Nanobody design against a MarR-type protein from Latilactobacillus fuchuensis

The target is an HTH marR-type domain-containing protein from Latilactobacillus fuchuensis, and the binder is a 112-residue nanobody.

Target sequence: MVNQLEKMISIYNRMIREYLNRELRPYNLSESNFYYVLFICDQPGISQKQLLHQLFRQQSIVTKAVNYLIKNDWIEMVIDPNDKRQRLLYPTEHAKAVYPAIKKIAMAGSDYAQTGLTPTETETLNHLVEKAVKHLAPPDQSFE

Starting nanobody: EVQLVESGGGLVQAGGSLRLSCVASGITIKNSFMAWYRQPPGNERDWVATINNDGTAYADSVKGRFTVSRDNAKNTLYLQMNSLEPEDTATYYCWDQKAKIWGQGTLVTVSS

Structure prediction before any mutation:
């Protein structure tokens, strides 16, 4: 059976994303945008350039997510008056207040992904996936 | 003009119940993402509950005691608060995501 690993990883990822979307729906968030809320709450004032660098994502995908979050009162963008190339991102009062609940959903998604695995199996899976990702990524990319 | 007006606050003994109302004007709440917040004296505003077409969510501190609902015909959001505790004492605000507005708040005081 060719590509069994790729097939199972794809299915696994889709199941985790569907779980997250279900849990996030009452918050008007989705798996494609809620991590941005978490990152910006953890690092208020992070530039959009810095955010792009940390996420290993295409600029257009990041811009679309950021624009959605601005429109829906999750984040605010401020252009630095001293450097018009910098777009600084801040959480709104709503985002800060809901952050603990959204973070709890992120942690529950991790628990869901580990369903049916022993702690040793989970540790091994995490290690092997991280090893594979690091070998595929550009040498200067950090995932820590 | 868009307005949210909360009402139904007051003084209540621990273990009691209150029902808060938030009447919206200038917007239709039927498909809105809305929330209740509360601000305890001398503290930051805390999230209480959200409602949209897909469901509701609650802060852990109120889960099982509070219920958010809405009446689209009256354009009104409700918060049913049961089994009230002194730590529920706060000014309660409603919020609408699309209009990005807050109400003026209604005070709830829970005495021991």
């Amino acid at each position: 059976m060719v590509n069994q690993l790729e097939k199972m990883i794809s299915i696994y990822n889709r199941m985790i994303r569907e779980y997250l979307n279900r849990e996030l729906r009452p918050y008007n968030l989705s798996e494609s945008n809620f991590y941005y809320v978490l990152f910006i709450c953890d690092q208020p004032g992070i530039s959009q350039k810095q955010l792009l660098h940390q996420l290993f994502r295409q600029q257009s995908i990041v811009t679309k997510a950021v624009n959605y979050l601005i429109k829906n009162d999750w984040i605010e963008m401020v252009i630095d008056p001293n450097d018009k190339r910098q777009r600084l991102l801040y959480p709104t009062e709503h985002a800060k207040a809901v952050y603990p609940a959204i973070k709890k959903i992120a942690m529950a998604g991790s628990d869901y992904a580990q369903t049916g695995l022993t702690p040793t199996e989970t540790e091994t899976l995490n290690h092997l996936v991280e090893k594979a990702v690091k070998h595929l990524a550009p040498p200067d990319q950090s995932f820590e | 003009e868009v307005q949210l007006v909360e009402s139904g606050g007051g003084l209540v003994q621990a273990g009691g119940s209150l029902r808060l109302s938030c009447v919206a004007s200038g917007i239709t709440i039927k498909n809105s993402f809305m929330a209740w917040y509360r601000q305890p004296p001398g503290n930051e505003r805390d999230w209480v509950a959200t409602i949209n077409n897909d469901g509701t969510a609650y802060a852990d501190s109120v889960k099982g005691r509070f219920t958010v609902s809405r009446d689209n015909a009256k354009n009104t959001l409700y918060l049913q608060m049961n089994s009230l505790e002194p730590e529920d004492t706060a000014t309660y605000y409603c919020w609408d995501q699309k209009a990005k507005i807050w109400g003026q708040g209604t005070l709830v005081t829970v005495s021991s």

The site is mostly helical, covering target residues Arg25 to Asn28, Ile70 to Trp74, and parts of the stretch from Glu93 to Lys104. Numbering is sequential along each chain, not by an antibody scheme. Nothing here is measured: all structures and outcomes are computed predictions. Each mutant is made from the baseline, the best design so far, and every mutation is in the nanobody.

The first mutant is p.Asn53Ser + p.Asp54Lys, in CDR2. Asn53 has no stable contact, while Asp54 rests against target Arg25. For this variant, the predicted strength of binding shrinks. Ser53 stays clear of the target and Lys54 still meets Arg25. Placing a positive charge beside arginine may be the cost, though the mutations are not separated.

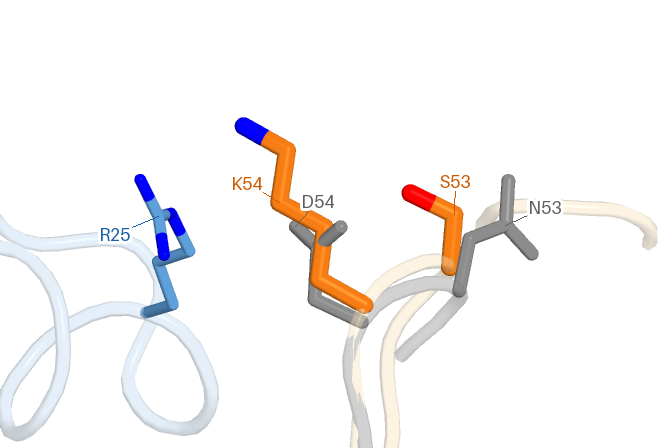
p.Asn53Ser + p.Asp54Lys near target Arg25, with old side chains gray, new ones orange and target residues blue. The close-ups each come from a single predicted structure, whose polar contacts are dashed; the description keeps to bonds found in a majority of the models.

In p.Ala57Pro + p.Lys98Ser, CDR2's Ala57 starts against target Tyr27, and CDR3's Lys98 has no lasting contact. Binding-wise, the variant is predicted to be improved, and it becomes the baseline. Pro57 touches target Pro26 as well as Tyr27. Binder Asn52 replaces Thr50 in hydrogen bonding to the Pro26 backbone and gives up its bond to target Asn28. Proline's compact ring plausibly suits this nonpolar patch, although Ser98, which makes no stable contact, could contribute indirectly.

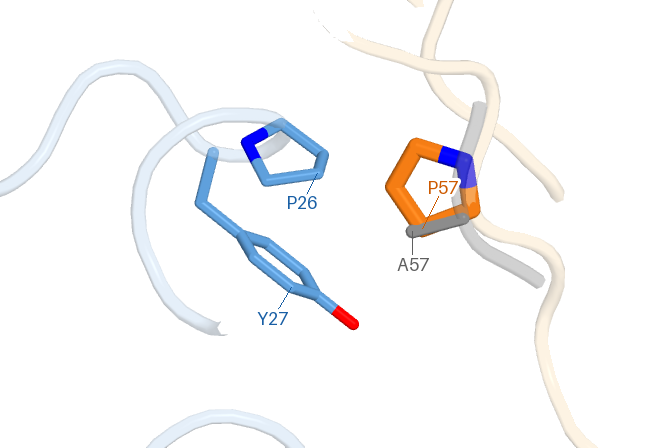
p.Ala57Pro beside target Pro26 and Tyr27.

Next comes p.Asn52Thr + p.Asp54Tyr. In CDR2, Asn52 hydrogen bonds to the backbone of target Arg25 and Pro26, and Asp54 lies against Arg25. The pair likely disfavors complex formation in the model. Thr52 touches Pro26 without those bonds, Tyr54 stays on Arg25, and framework Trp47 gains contact with target Ala101. Threonine may be too short to stand in for the amide.

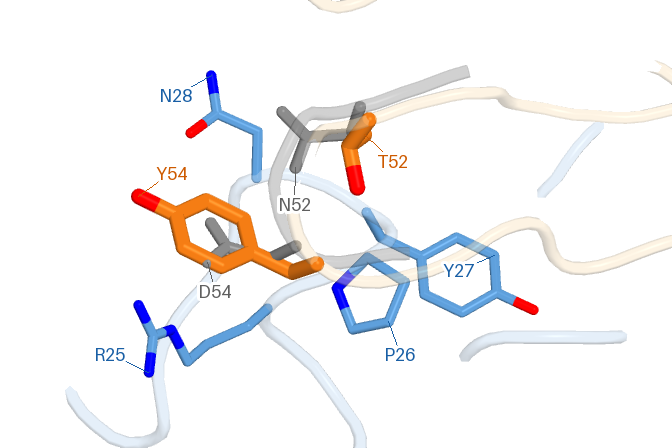
p.Asn52Thr + p.Asp54Tyr with target Arg25, Pro26, Tyr27 and Asn28.

With p.Gly55Arg + p.Trp95Arg, the residues replaced are a CDR2 glycine that grazes target Pro26 and a CDR3 tryptophan that lies against target Asp73 and His94, hydrogen bonding to Asp73. The predicted strength of binding shrinks sharply, and no reliable pose emerges. Losing either glycine's backbone freedom or tryptophan's broad ring could be responsible.

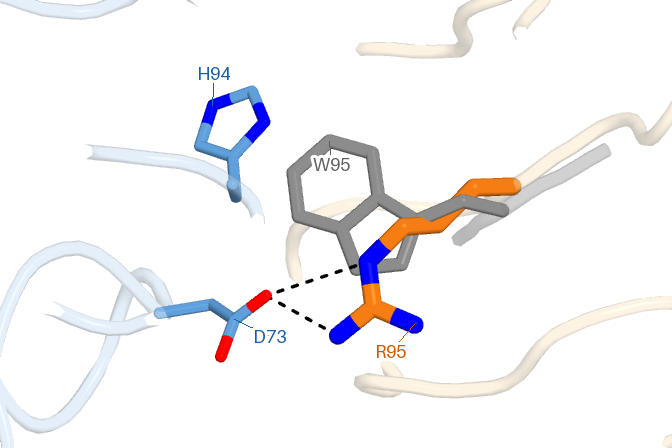
p.Trp95Arg beside target Asp73 and His94.

The mutant p.Asn52Gln + p.Gln97Tyr alters Asn52, with its bonds to the target backbone, and CDR3's Gln97, which hydrogen bonds to target Asn28 and the Asn72 backbone. Binding-wise, it is predicted to be severely impaired, and its placement is uncertain. A longer amide at 52 and a bulky ring at 97 might each disrupt closely spaced hydrogen bonds.

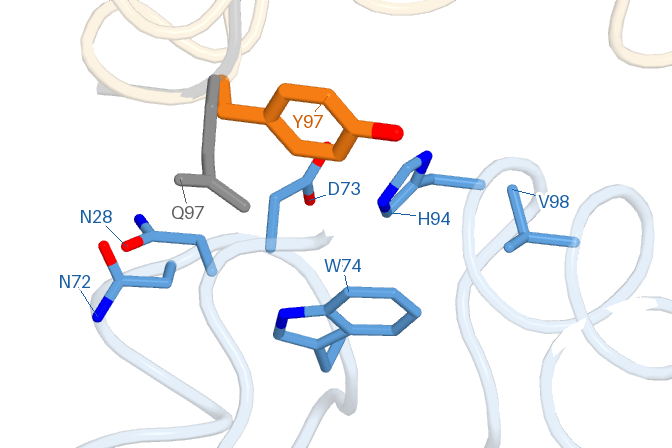
p.Gln97Tyr overlaid on the baseline pose, with target Asn28, Asn72, Asp73, Trp74, His94 and Val98.

In p.Gln97Ala + p.Lys100Trp, Gln97's link between target Asn28 and Asn72 is changed along with CDR3's Lys100, which hydrogen bonds to the target Ile70 backbone and lies along Asp73. The pair likely disfavors complex formation strongly, with no dependable pose predicted. Alanine's side chain cannot hydrogen bond, and tryptophan lacks lysine's flexible, charged tip, so either may matter.

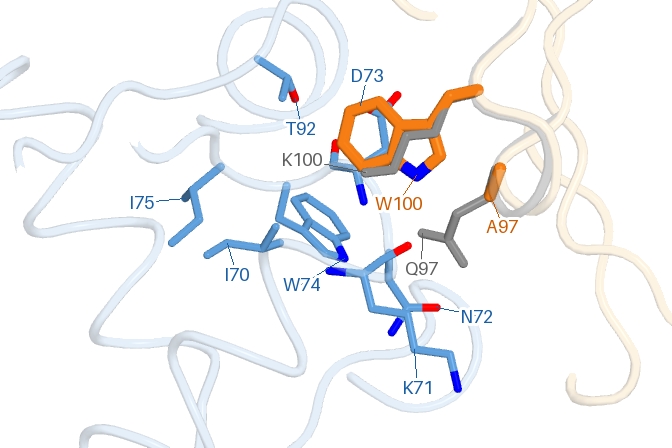
p.Gln97Ala + p.Lys100Trp overlaid on the baseline pose, with target Ile70 to Ile75 and Thr92.

The mutant p.Gln97Arg + p.Lys100Arg puts long hydrogen bond donors at the same positions, facing target Asn28, Asn72, Ile70 and Asp73. For this variant, the predicted strength of binding shrinks greatly, and the model cannot settle on a pose. Polarity alone seems insufficient; arginine is larger than glutamine and lacks its ability to accept a hydrogen bond.

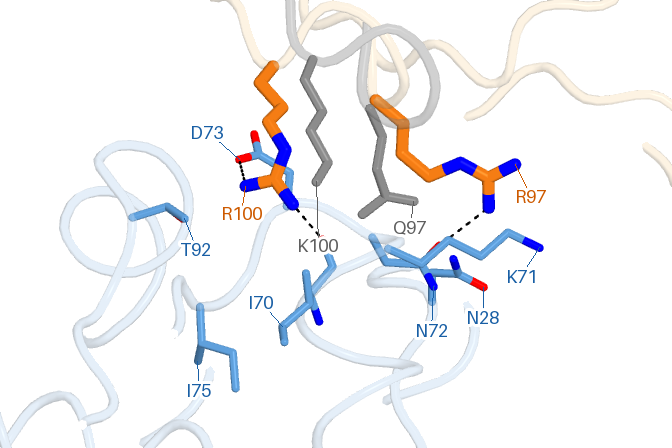
p.Gln97Arg + p.Lys100Arg with target Asn28, Ile70 to Asp73, Ile75 and Thr92.

In p.Asp54Val + p.Lys100Leu, aliphatic side chains replace the aspartate on target Arg25 and the lysine at target Ile70 and Asp73. Binding-wise, the variant is predicted to be heavily impaired, without a trustworthy pose. Leucine's side chain can neither bond to the Ile70 backbone nor complement Asp73, a plausible but unisolated cause.

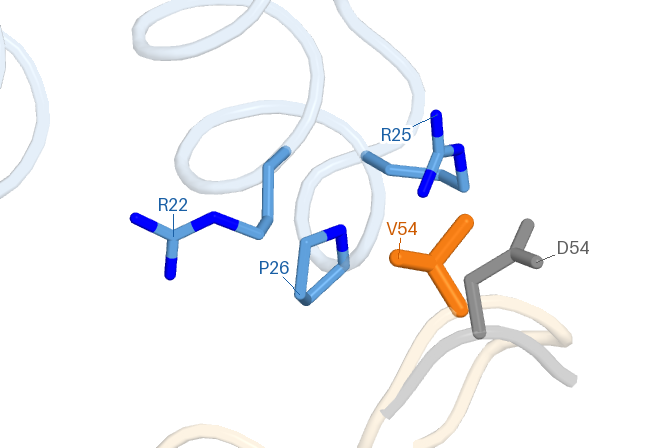
p.Asp54Val overlaid on the baseline pose, near target Arg22, Arg25 and Pro26.

The mutant p.Pro57Leu + p.Trp95His changes the rings that meet target Pro26 and Tyr27 on one side and Asp73 and His94 on the other. It likely disfavors complex formation in the model. His95 preserves tryptophan's contacts, including the hydrogen bond, but Leu57 loses Tyr27. Framework Trp47 also leaves target Ala97 and Val98, while Tyr37 shifts its packing from target His94 to Val98. Despite new contacts elsewhere, the nanobody appears less well seated.

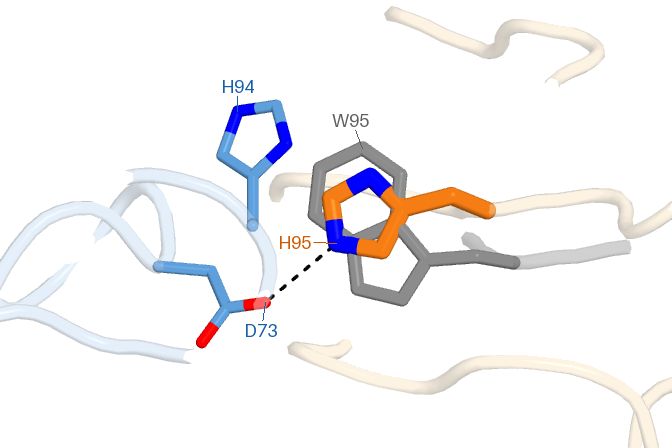
p.Trp95His beside target Asp73 and His94.

With p.Asp54Thr + p.Pro57Val, branched side chains take over the CDR2 positions touching target Arg25, Pro26 and Tyr27. The predicted strength of binding shrinks. Those contacts all remain, binder Asn52 regains its bond to target Asn28, and framework Trp102 reaches target Glu93. The contacts do not explain the decline; losing proline's rigidity is one possibility.

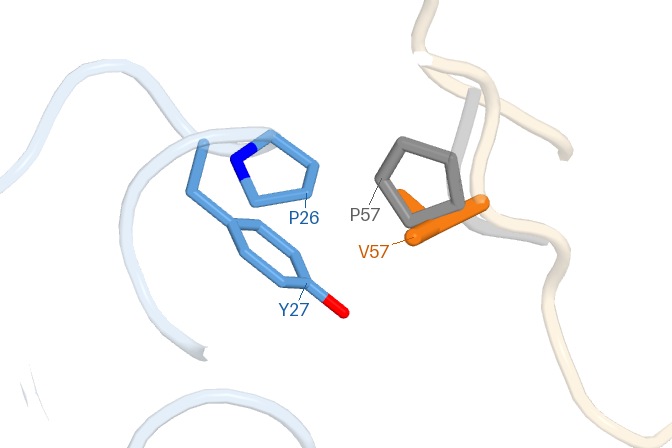
p.Pro57Val beside target Pro26 and Tyr27.

In p.Asp54Ser + p.Lys100Arg, the original residues again contact target Arg25 and, for the lysine, Ile70 and Asp73. Binding-wise, the variant is predicted to be impaired. Ser54 stays on Arg25, and Arg100 forms a salt bridge with Asp73 but loses the Ile70 backbone bond, possibly a poor trade. Because a pose survives with Arg100 here, Arg97 is the likelier reason the double arginine mutant lacks one.

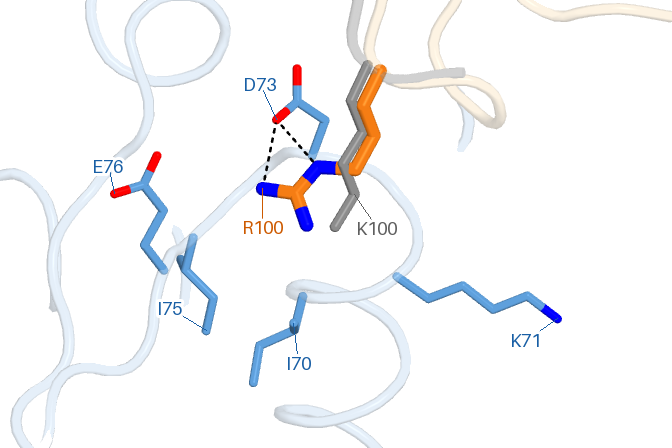
p.Lys100Arg with target Ile70, Lys71, Asp73, Ile75 and Glu76.

The mutant p.Phe33Leu + p.Asp54Tyr changes CDR1's Phe33, which lies against target Tyr27 and Asn28, and Asp54 on target Arg25. The pair likely favors complex formation, by a large predicted margin, and becomes the baseline. Leu33 and Tyr54 keep those partners. Binder Asn52 bonds to target Asn28 again and Trp102 reaches target Glu93, while Trp95 loses its bond to target Asp73 and Tyr37 its packing against target His94. The smaller leucine may let neighboring residues settle, and tyrosine offers arginine an aromatic face. Tyr54 also appears in the poorer Thr52 mutant, so its own contribution is unresolved.

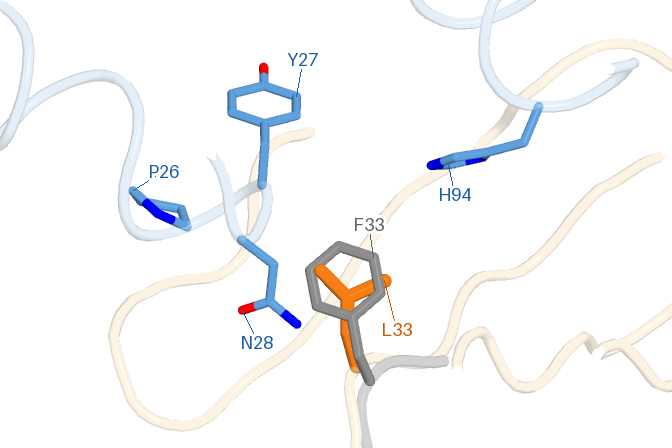
p.Phe33Leu with target Pro26, Tyr27, Asn28 and His94.

Next, p.Leu33Pro + p.Tyr54Pro replaces the leucine on target Tyr27 and Asn28 and the tyrosine on target Arg25. For this variant, the predicted strength of binding shrinks. Pro54 still touches Arg25, but Pro33 loses Tyr27, and binder Asn52 loses its bonds to target Pro26 and Asn28. Binder Trp95 recovers its bond to target Asp73 and Lys100 meets target Lys71, apparently without compensating. The prolines may shorten reach or distort the loops.

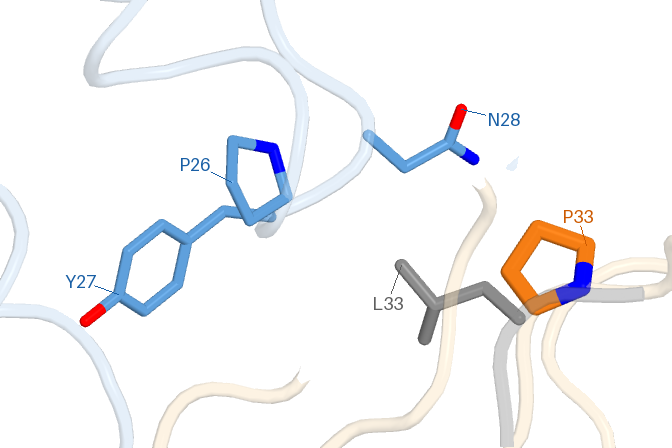
p.Leu33Pro with target Pro26, Tyr27 and Asn28.

In p.Gln97Leu + p.Lys100Tyr, the CDR3 residues bonded to target Asn28, Asn72 and Ile70 give way to more hydrophobic ones. Binding-wise, the variant is predicted to be drastically impaired, with no credible pose. Greasy bulk seems a poor substitute for hydrogen bonds on this polar patch.

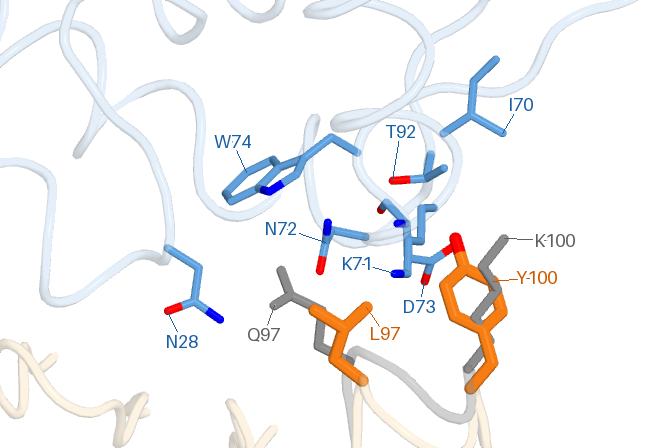
p.Gln97Leu + p.Lys100Tyr overlaid on the baseline pose, with target Asn28, Ile70 to Trp74 and Thr92.

The mutant p.Leu33Ile + p.Tyr54Val introduces beta-branched residues where the baseline touches target Tyr27, Asn28 and Arg25. It likely disfavors complex formation in the model. Val54 stays on Arg25, but Ile33 loses Tyr27. Binder Asn52 drops its bond to target Asn28, while Trp95 regains its bond to target Asp73. Isoleucine and leucine are isomers, so shape probably governs reaching Tyr27. The pose retained with Val54 also points to Leu100 as the larger problem in their earlier pairing, although the baseline differs.

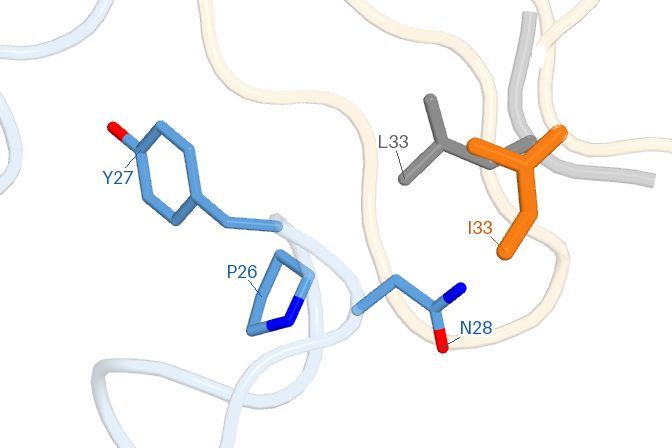
p.Leu33Ile with target Pro26, Tyr27 and Asn28.

The best design overall is p.Phe33Leu + p.Asp54Tyr + p.Ala57Pro + p.Lys98Ser. It is predicted to bind far better than the start, with a confidently modelled interface.

Final nanobody: EVQLVESGGGLVQAGGSLRLSCVASGITIKNSLMAWYRQPPGNERDWVATINNYGTPYADSVKGRFTVSRDNAKNTLYLQMNSLEPEDTATYYCWDQSAKIWGQGTLVTVSS

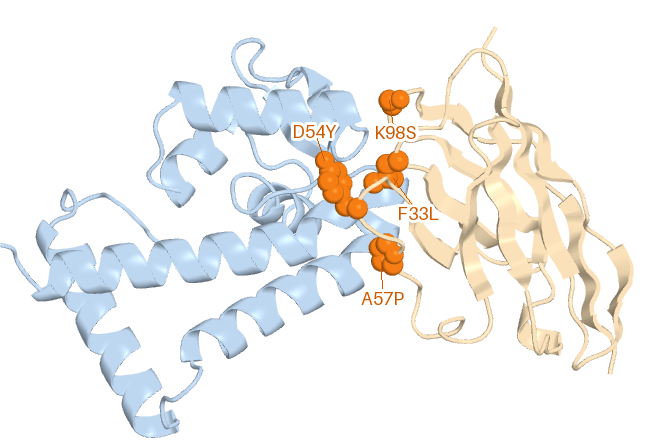
The final complex, with the target pale blue, the nanobody pale orange and side chains differing from the start as orange spheres.

The predictions favor a binder that covers target Pro26 and Tyr27 with modestly sized nonpolar side chains, Leu33 and Pro57, while Asn52 hydrogen bonds to the adjacent backbone and Asn28. Position 54 meets target Arg25 with many side chains, and the best design uses tyrosine. In CDR3, they favor the amide of Gln97 between target Asn28 and Asn72, Lys100 reaching the Ile70 backbone, and the ring of Trp95 against Asp73 and His94. The framework, never mutated, completes the interface: Tyr37 bonds to target His94, Trp47 covers Tyr27, Ala97 and Val98, Arg45 forms a salt bridge with Glu93, and Trp102 rests on that same glutamate.

Since all mutations come in pairs, these preferences are inferences. The predictions argue most strongly against replacing binder Gln97, putting hydrophobic residues at 100, or introducing arginines at 55 and 95 together. They also discourage changing Asn52 or using side chains at 33 and 57 that lose touch with target Tyr27.